# Design review: a minibinder against an ArsR-family regulator

A tryptophan near the end of the target's chain is the landmark of this site. It sits on a helix among valines, serines, a leucine and a methionine, with further nonpolar residues and some arginines nearby. The target is a DNA-binding transcriptional regulator of the ArsR family, and the binder is a helical miniprotein of 94 residues.

Target sequence: MDDVTPDLSGHTAVRQAPRHNGAMPSRRDPTDMPERAEVAYRSISGSSRMMTLRFLLDHPKSTVAAIADATGVSPASARVSLTDLEDAGYVTADVEGQRNGRTVRYSADRGKFVDDLSLLWSWMVR

Starting binder sequence: SFADYEAYLASFFSPDTMRFLRKVFADDPEAGREVGLAFARGVETGELKYFGRAWRIAKRRFQLFKDDPEAGAGFLMFQIHLFETYVEARRAHQ

Folding the sequences together gives this model.
Amino acid sequence: MDDVTPDLSGHTAVRQAPRHNGAMPSRRDPTDMPERAEVAYRSISGSSRMMTLRFLLDHPKSTVAAIADATGVSPASARVSLTDLEDAGYVTADVEGQRNGRTVRYSADRGKFVDDLSLLWSWMVR
Amino acid sequence: SFADYEAYLASFFSPDTMRFLRKVFADDPEAGREVGLAFARGVETGELKYFGRAWRIAKRRFQLFKDDPEAGAGFLMFQIHLFETYVEARRAHQ
Repeated sequence: MDDVTPDLSGHTAVRQAPRHNGAMPSRRDPTDMPERAEVAYRSISGSSRMMTLRFLLDHPKSTVAAIADATGVSPASARVSLTDLEDAGYVTADVEGQRNGRTVRYSADRGKFVDDLSLLWSWMVR
Repeated sequence: SFADYEAYLASFFSPDTMRFLRKVFADDPEAGREVGLAFARGVETGELKYFGRAWRIAKRRFQLFKDDPEAGAGFLMFQIHLFETYVEARRAHQ
């Protein structure tokens, strides 16, 4: 009974999910999830957010235009994702104040994201 | 050894992630084989426990390389891809 050859063709897109209902294990109470683990889960559950974050992990100091061009999402979707990722603490902008008329460049915080993902995994498999 | 699963894992993981796995399991081929087997069982069954096993083994190996930025980047991508694969496998088996 060797199970080393799994079915590679079974993957489907994750069905629509509210940010707190996605693919989490069904009977785990989300309210006992560490807050940083929940933040990490939400950040990787949206396709636009995940594509944006993945691009920035390899391309620091990128503009919204560069992100949109590389990922294929609209500039509006990229901007929303960047706001969400900034609020989560995974992305920083190179300006602190008003951004009108300024080119803003964004970078991902790899270390913080690694730590939070490890917290999520630790919670899921405890 | 890890080499037994390398082509299979490469169909799920990016080249950077595969470089991480090769690096951290180079001197412990038994652990590498166990990660590959656990991952394959996770994909086949959709069960979290197998993905969790793969994660725990990789995490322990990564700790030996925590001062290596390349290993850190690879472990990050591994965690993301593992989670996404679990989600997809879970849905395929409901």

All structures and binding effects described here are inferred by computation, not observed in experiments.

At the start, binder helix 4 lays L48, F51 and W55 against the target stretch from S118 to V125. Binder helix 5 crosses a broader surface that includes target Y41, L57, V114 and the tryptophan, W121. Each mutant carries one substitution in the binder and is compared with the reference, meaning the best design up to that point.

## Binder helices 4 and 3

The first mutant changes W to Y at position 55 in helix 4, where the tryptophan rests against target S118, W121, S122 and V125. It is expected to be a much weaker binder. The tyrosine keeps target W121 and hydrogen-bonds to target S118, but loses the other contacts. As the binder shifts, its Q79 loses a hydrogen bond to target S118 and its I80 leaves target L117. The broad indole ring probably supplies coverage that the smaller ring and its hydroxyl cannot replace.

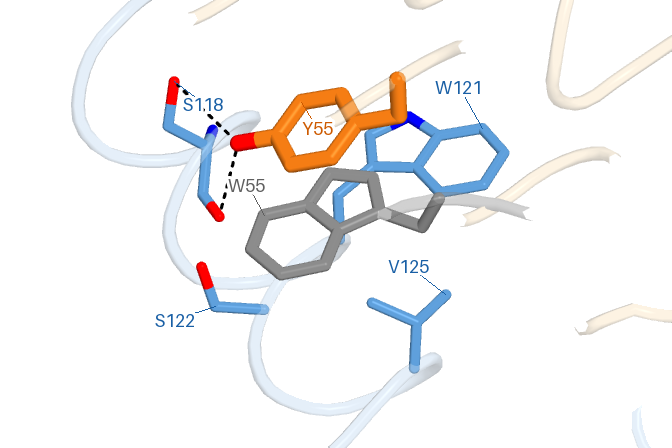
W to Y at position 55, with the old side chain in gray, the new one in orange, and target S118, W121, S122 and V125 in blue. Here and below, any dashes link polar atoms that lie close in one sampled model; the text goes by what most predictions agree on, which may be fewer bonds.

In the same helix, L to E at position 48 replaces a leucine lying against target M124 and V125. The calculation strongly disfavors it. No reliable bound arrangement emerges, so the glutamate's contacts are unknown. A likely cause is the cost of drawing a carboxylate out of water to face nonpolar side chains.

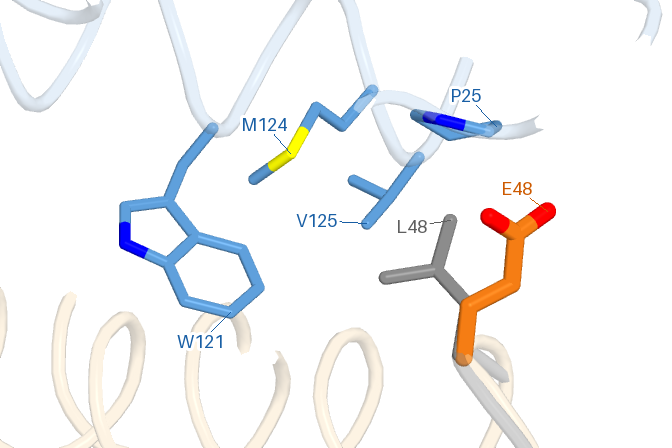
L to E at position 48, overlaid on the reference pose near target P25, W121, M124 and V125.

A to T at position 40 alters a helix 3 residue that has no consistent contact with the target. Predicted binding is essentially unchanged, and the starting design remains the reference. Although the pose moves, the threonine finds no lasting partner either, which may explain the indifference.

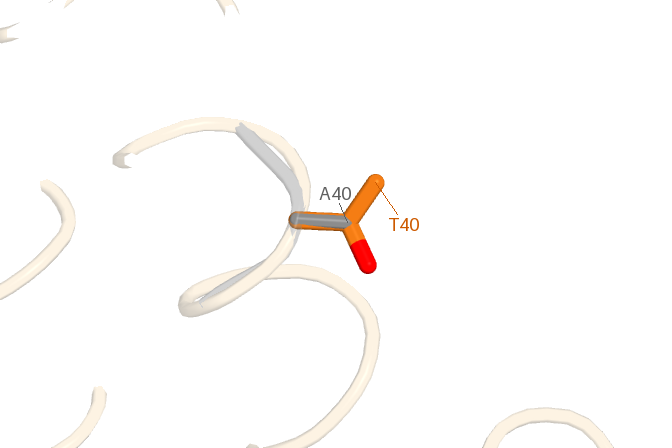
A to T at position 40, with the old binder overlaid on the new pose and no target residue near enough to draw.

## Target R54 and the surroundings of W121

In helix 5, H to D at position 81 replaces a histidine that only grazes target R54. The modelled interface improves, and this mutant becomes the reference. The binder settles into an adjusted pose with a salt bridge from its D81 to that arginine. Giving a positive side chain a negative partner, in place of a mostly neutral histidine, is the likely source of the gain.

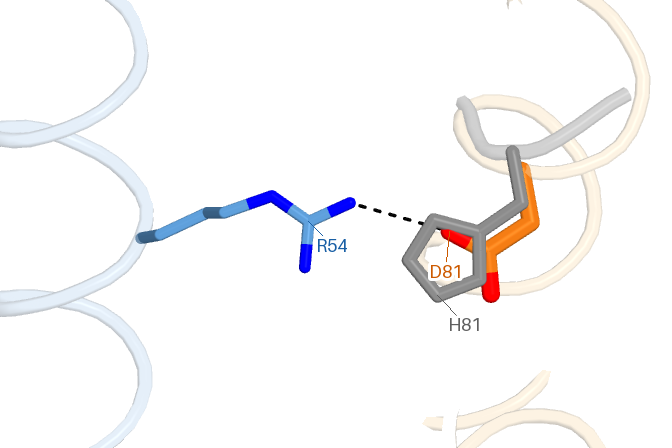
H to D at position 81, beside target R54.

Back in helix 4, G to M at position 52 puts a long side chain where glycine lightly brushes target W121 and V125. This mutant comes out far behind in the prediction. It cannot be placed on the target with confidence. The glycine probably lets the helices approach closely, leaving too little room for methionine.

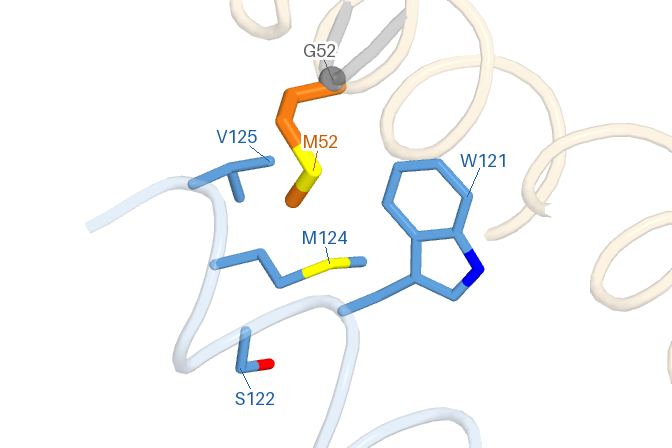
G to M at position 52, overlaid on the reference pose with target W121, S122, M124 and V125.

Next door, F to M at position 51 removes a ring that leans on target W121. The substitution is predicted to diminish binding. Methionine still reaches the tryptophan, but the pose changes and binder Q79 loses its hydrogen bond to the backbone of target V114. A rigid aromatic ring may brace this region better than a flexible chain, even though both are nonpolar.

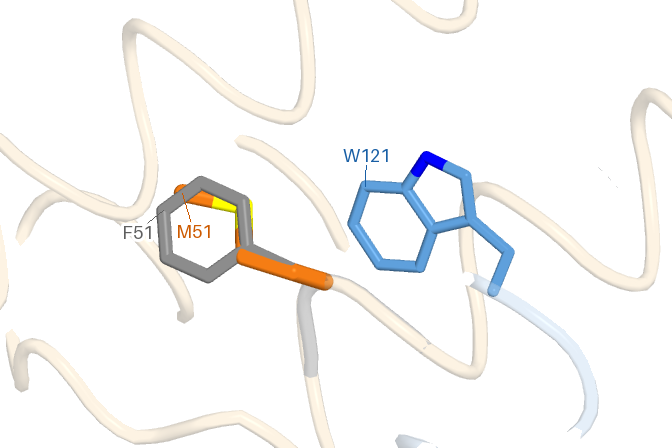
F to M at position 51 beside target W121, with the old binder overlaid on the new pose.

G to P at position 52 returns to the glycine that skims target W121 and V125. The modelled interface deteriorates sharply. Proline itself contacts target W121, M124 and V125, and binder Y8 and E84 pick up target H11 and M50, respectively. However, binder L48 comes away from target M124 and V125, and binder Q79 loses its bond to the target V114 backbone. As with methionine, added bulk seems to disturb a close fit, and proline may also distort the helix.

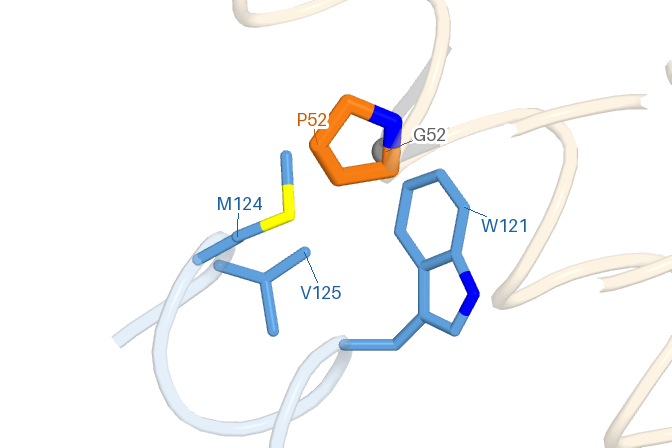
G to P at position 52 near target W121, M124 and V125, with the old binder overlaid on the new pose.

E to A at position 84 shortens a helix 5 glutamate that, in the reference, also forms a salt bridge with target R54. A much weaker binder is expected. In the shifted pose the alanine makes only glancing contact with target Q16, and binder D81 loses its own bridge to the arginine. Binder D16 moves away from the like-charged target D58, evidently without making up the loss. The acids at positions 81 and 84 appear to hold target R54 together.

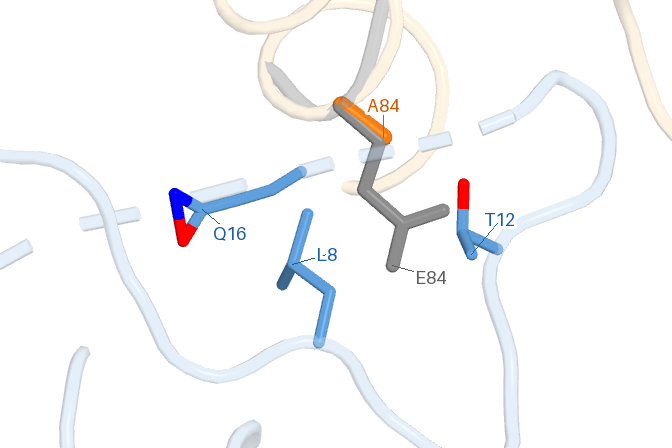
E to A at position 84 near target L8, T12 and Q16, with the old binder overlaid on the new pose.

L to R at position 82 exchanges a helix 5 leucine that sits against target W121. The calculation disfavors this mutant by a wide margin and yields no dependable pose. Arginine can stack on tryptophan in other settings, but here its length and charge probably fit poorly among the nonpolar groups around the ring.

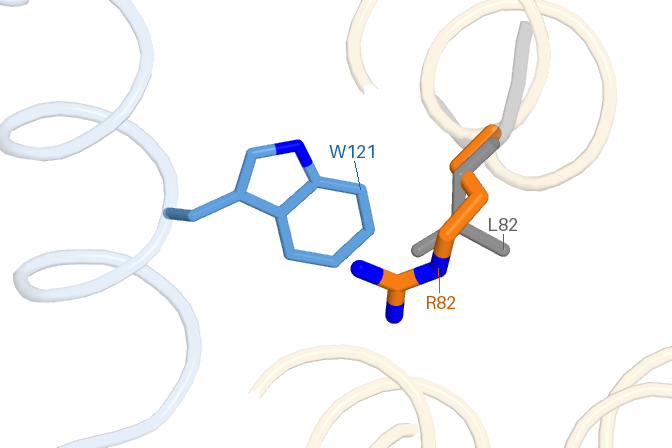
L to R at position 82, overlaid on the reference pose beside target W121.

## Along binder helix 5

G to T at position 72 adds a side chain where glycine has only faint contact with target V114. The mutant comes out ahead in the prediction, so T72 joins D81 in the reference. The threonine nestles against the valine, while an accompanying shift takes binder F83 off target L120. Unlike glycine 52, this glycine seems to leave usable space, and a side chain may both fill it and steady the helix.

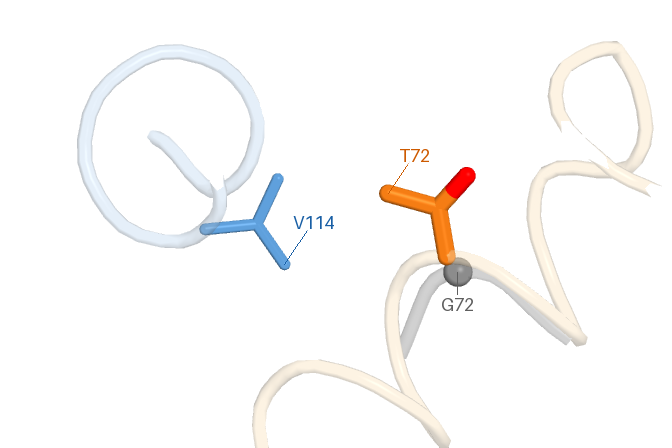
G to T at position 72, beside target V114.

Q to F at position 79 replaces a glutamine that hydrogen-bonds to the backbone of target V114 and S118 and to the side chain of that serine. It also lies against target L117 and W121, and its own backbone bonds to the tryptophan. The substitution is predicted to diminish binding greatly. No trustworthy complex results. Phenylalanine cannot reproduce the amide's hydrogen bonds, and its ring probably crowds the target helix.

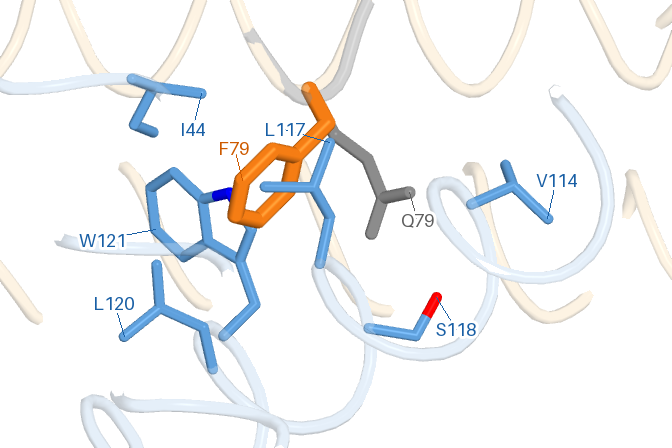
Q to F at position 79, overlaid on the reference pose among target I44, V114, L117, S118, L120 and W121.

Near the end of the helix, R to K at position 90 swaps an arginine that just reaches target L8. The two designs come out about level in the prediction, and arginine stays. With the pose adjusted, lysine hydrogen-bonds to the backbone of target M24. Either long, positive side chain seems adequate beside this loop.

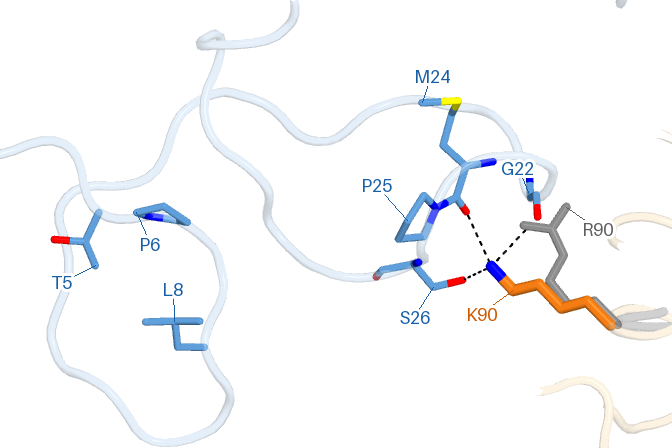
R to K at position 90, with nearby target residues including L8, M24, P25 and S26.

I to D at position 80 puts an acid where isoleucine meets target M50, F113 and L117. This mutant is expected to be a far weaker binder, and its placement on the target is uncertain. The comparison with position 81 is useful. Adjacent residues in a helix point about a hundred degrees apart, so an aspartate that finds an arginine at one position probably faces a nonpolar surface at the other.

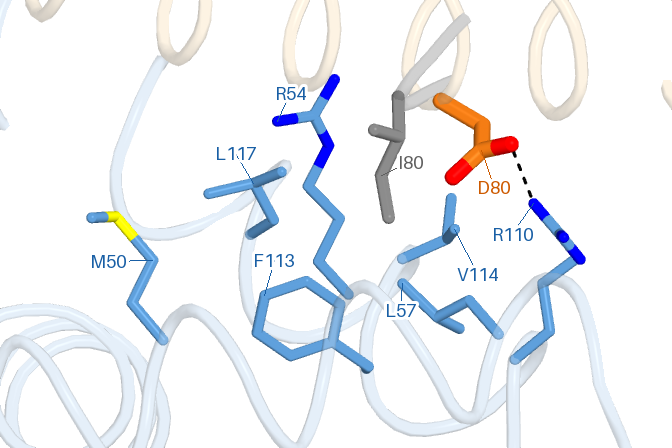
I to D at position 80, with target residues including M50, R54, F113 and L117.

One turn away, L to A at position 76 trims a leucine that touches target L57, R110, F113, V114 and L117. The modelled interface improves greatly, and A76 is carried forward with T72 and D81. Alanine retains only target L57 and F113. The binder reseats, bringing its A73 onto target L57 and its I80 onto target R54 and off target L117. The contacts alone do not explain so large a gain, but the leucine may have been propping the helix away from a better fit.

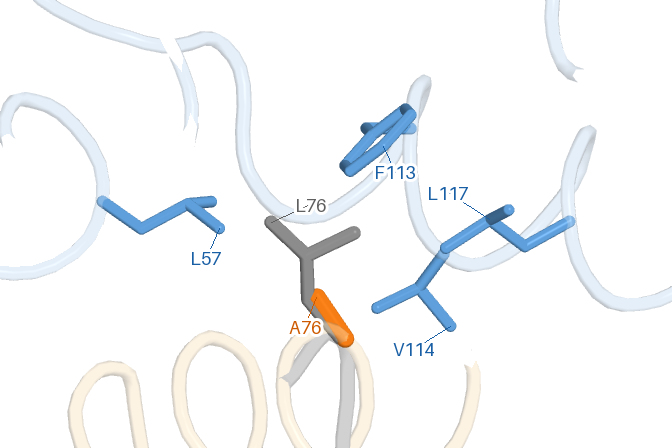
L to A at position 76 near target L57, F113, V114 and L117, with the old binder overlaid on the new pose.

## The rim and the aromatic side chains

F to L at position 13 changes a binder loop residue with no persistent target partner. The calculation has no real preference, and the reference stands. The pose moves, but leucine also stays out of regular contact, so this side chain probably contributes little to the interface.

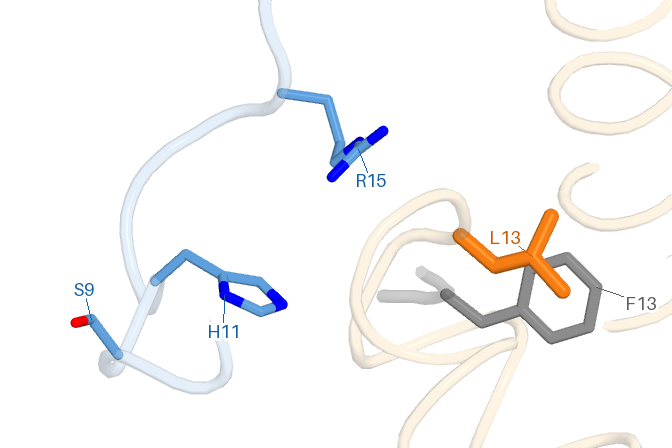
F to L at position 13, near target S9, H11 and R15.

T to Q at position 72 revisits the threonine, which now contacts target R110 as well as V114. Binding is expected to stay about the same, and threonine is kept. Glutamine touches only target R110, which binder A73 leaves, while binder F62 moves onto target V114. The contacts seem to be redistributed, suggesting that having a side chain here matters more than its exact shape.

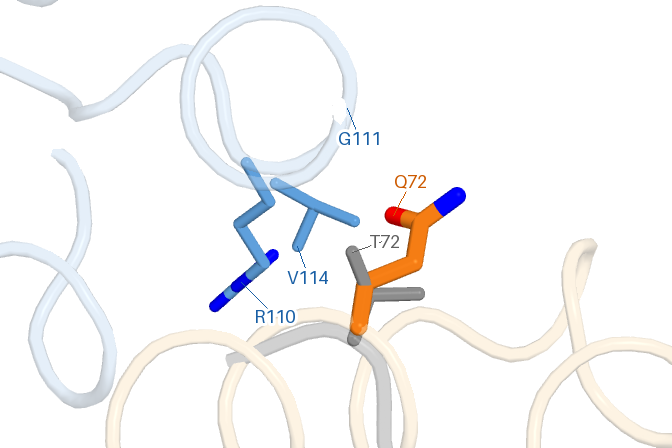
T to Q at position 72, beside target R110, G111 and V114.

F to Y at position 83 adds a hydroxyl to a helix 5 ring set among target Y41, I44, W121 and M124. The modelled interface is about as good as before, so phenylalanine remains. Tyrosine keeps the same partners despite a shift in pose. The shared ring presumably does the work, with the hydroxyl accommodated but unused.

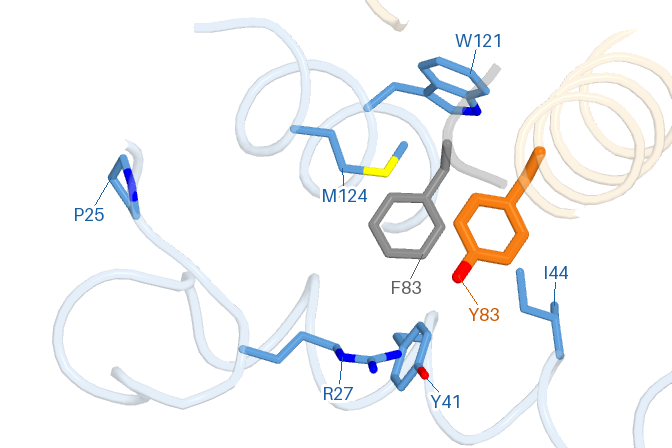
F to Y at position 83, with target residues including Y41, I44, W121 and M124.

Farther along helix 5, Y to S at position 86 removes a ring in marginal contact with target S26. The substitution has little predicted effect and is not retained. Serine meets target P25, and the altered pose brings binder L48 against target P25, S26 and W121. A large side chain appears unnecessary here, and the added contacts bring no clear computed benefit.

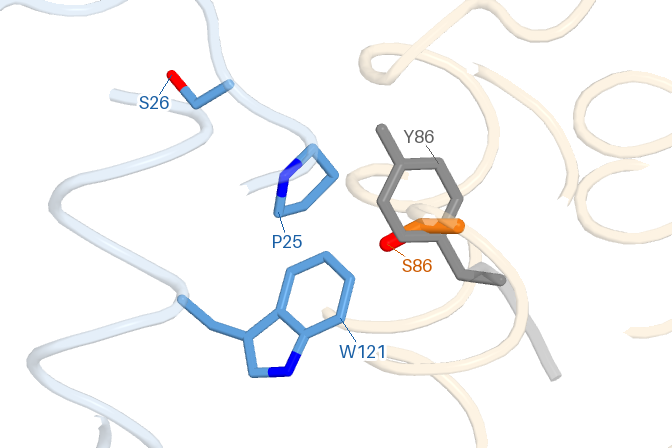
Y to S at position 86, near target P25, S26 and W121.

In helix 1, F to Y at position 12 changes a residue that touches target H11 in the starting design but has no stable contact in the reference. The mutant comes out neither ahead nor behind in the prediction, and the reference is unchanged. Tyrosine rests on that histidine and hydrogen-bonds to it, while binder Y8, A40 and F83 reach target L8, P6 and H20, respectively. All these partners lie in the target's N-terminal stretch, which may be too mobile to offer much purchase.

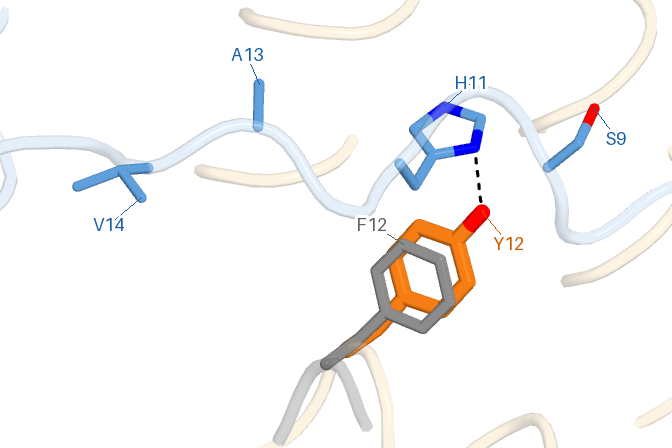
F to Y at position 12, near target S9, H11, A13 and V14.

## The whole interface

The best design of the series combines H to D at position 81, G to T at position 72 and L to A at position 76. It is expected to be a much stronger binder than the starting design, and its interface is predicted with confidence.

Final binder sequence: SFADYEAYLASFFSPDTMRFLRKVFADDPEAGREVGLAFARGVETGELKYFGRAWRIAKRRFQLFKDDPEATAGFAMFQIDLFETYVEARRAHQ

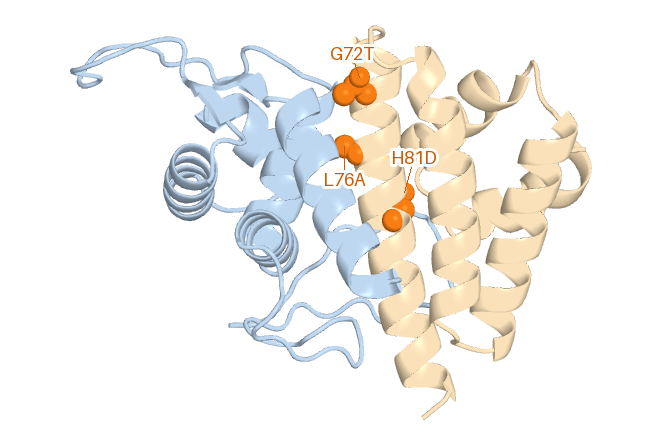
The final complex, with the target in pale blue, the binder in pale orange and the side chains that differ from the start as orange spheres.

Around target W121, M124 and V125, the predictions favor a close nonpolar covering, supplied by binder L48, F51, W55, L82 and F83. Tryptophan is preferred to tyrosine at position 55 and phenylalanine to methionine at 51, while 83 accepts either phenylalanine or tyrosine. Polar groups are favored where they have specific partners: glutamine at binder position 79 for target S118 and the V114 backbone, and acids at both 81 and 84 for target R54.

Side-chain size needs judging position by position. The calculations favor glycine at binder position 52, alanine over leucine at 76 against target L57 and F113, and threonine or glutamine at 72 near target R110 and V114. The substitutions at peripheral positions 12, 13, 40, 86 and 90 make little predicted difference. The predictions argue most strongly against putting charge at 48, 80 or 82, adding bulk at 52 or 76, shrinking the ring at 55, and removing the polar groups at 79 or 84.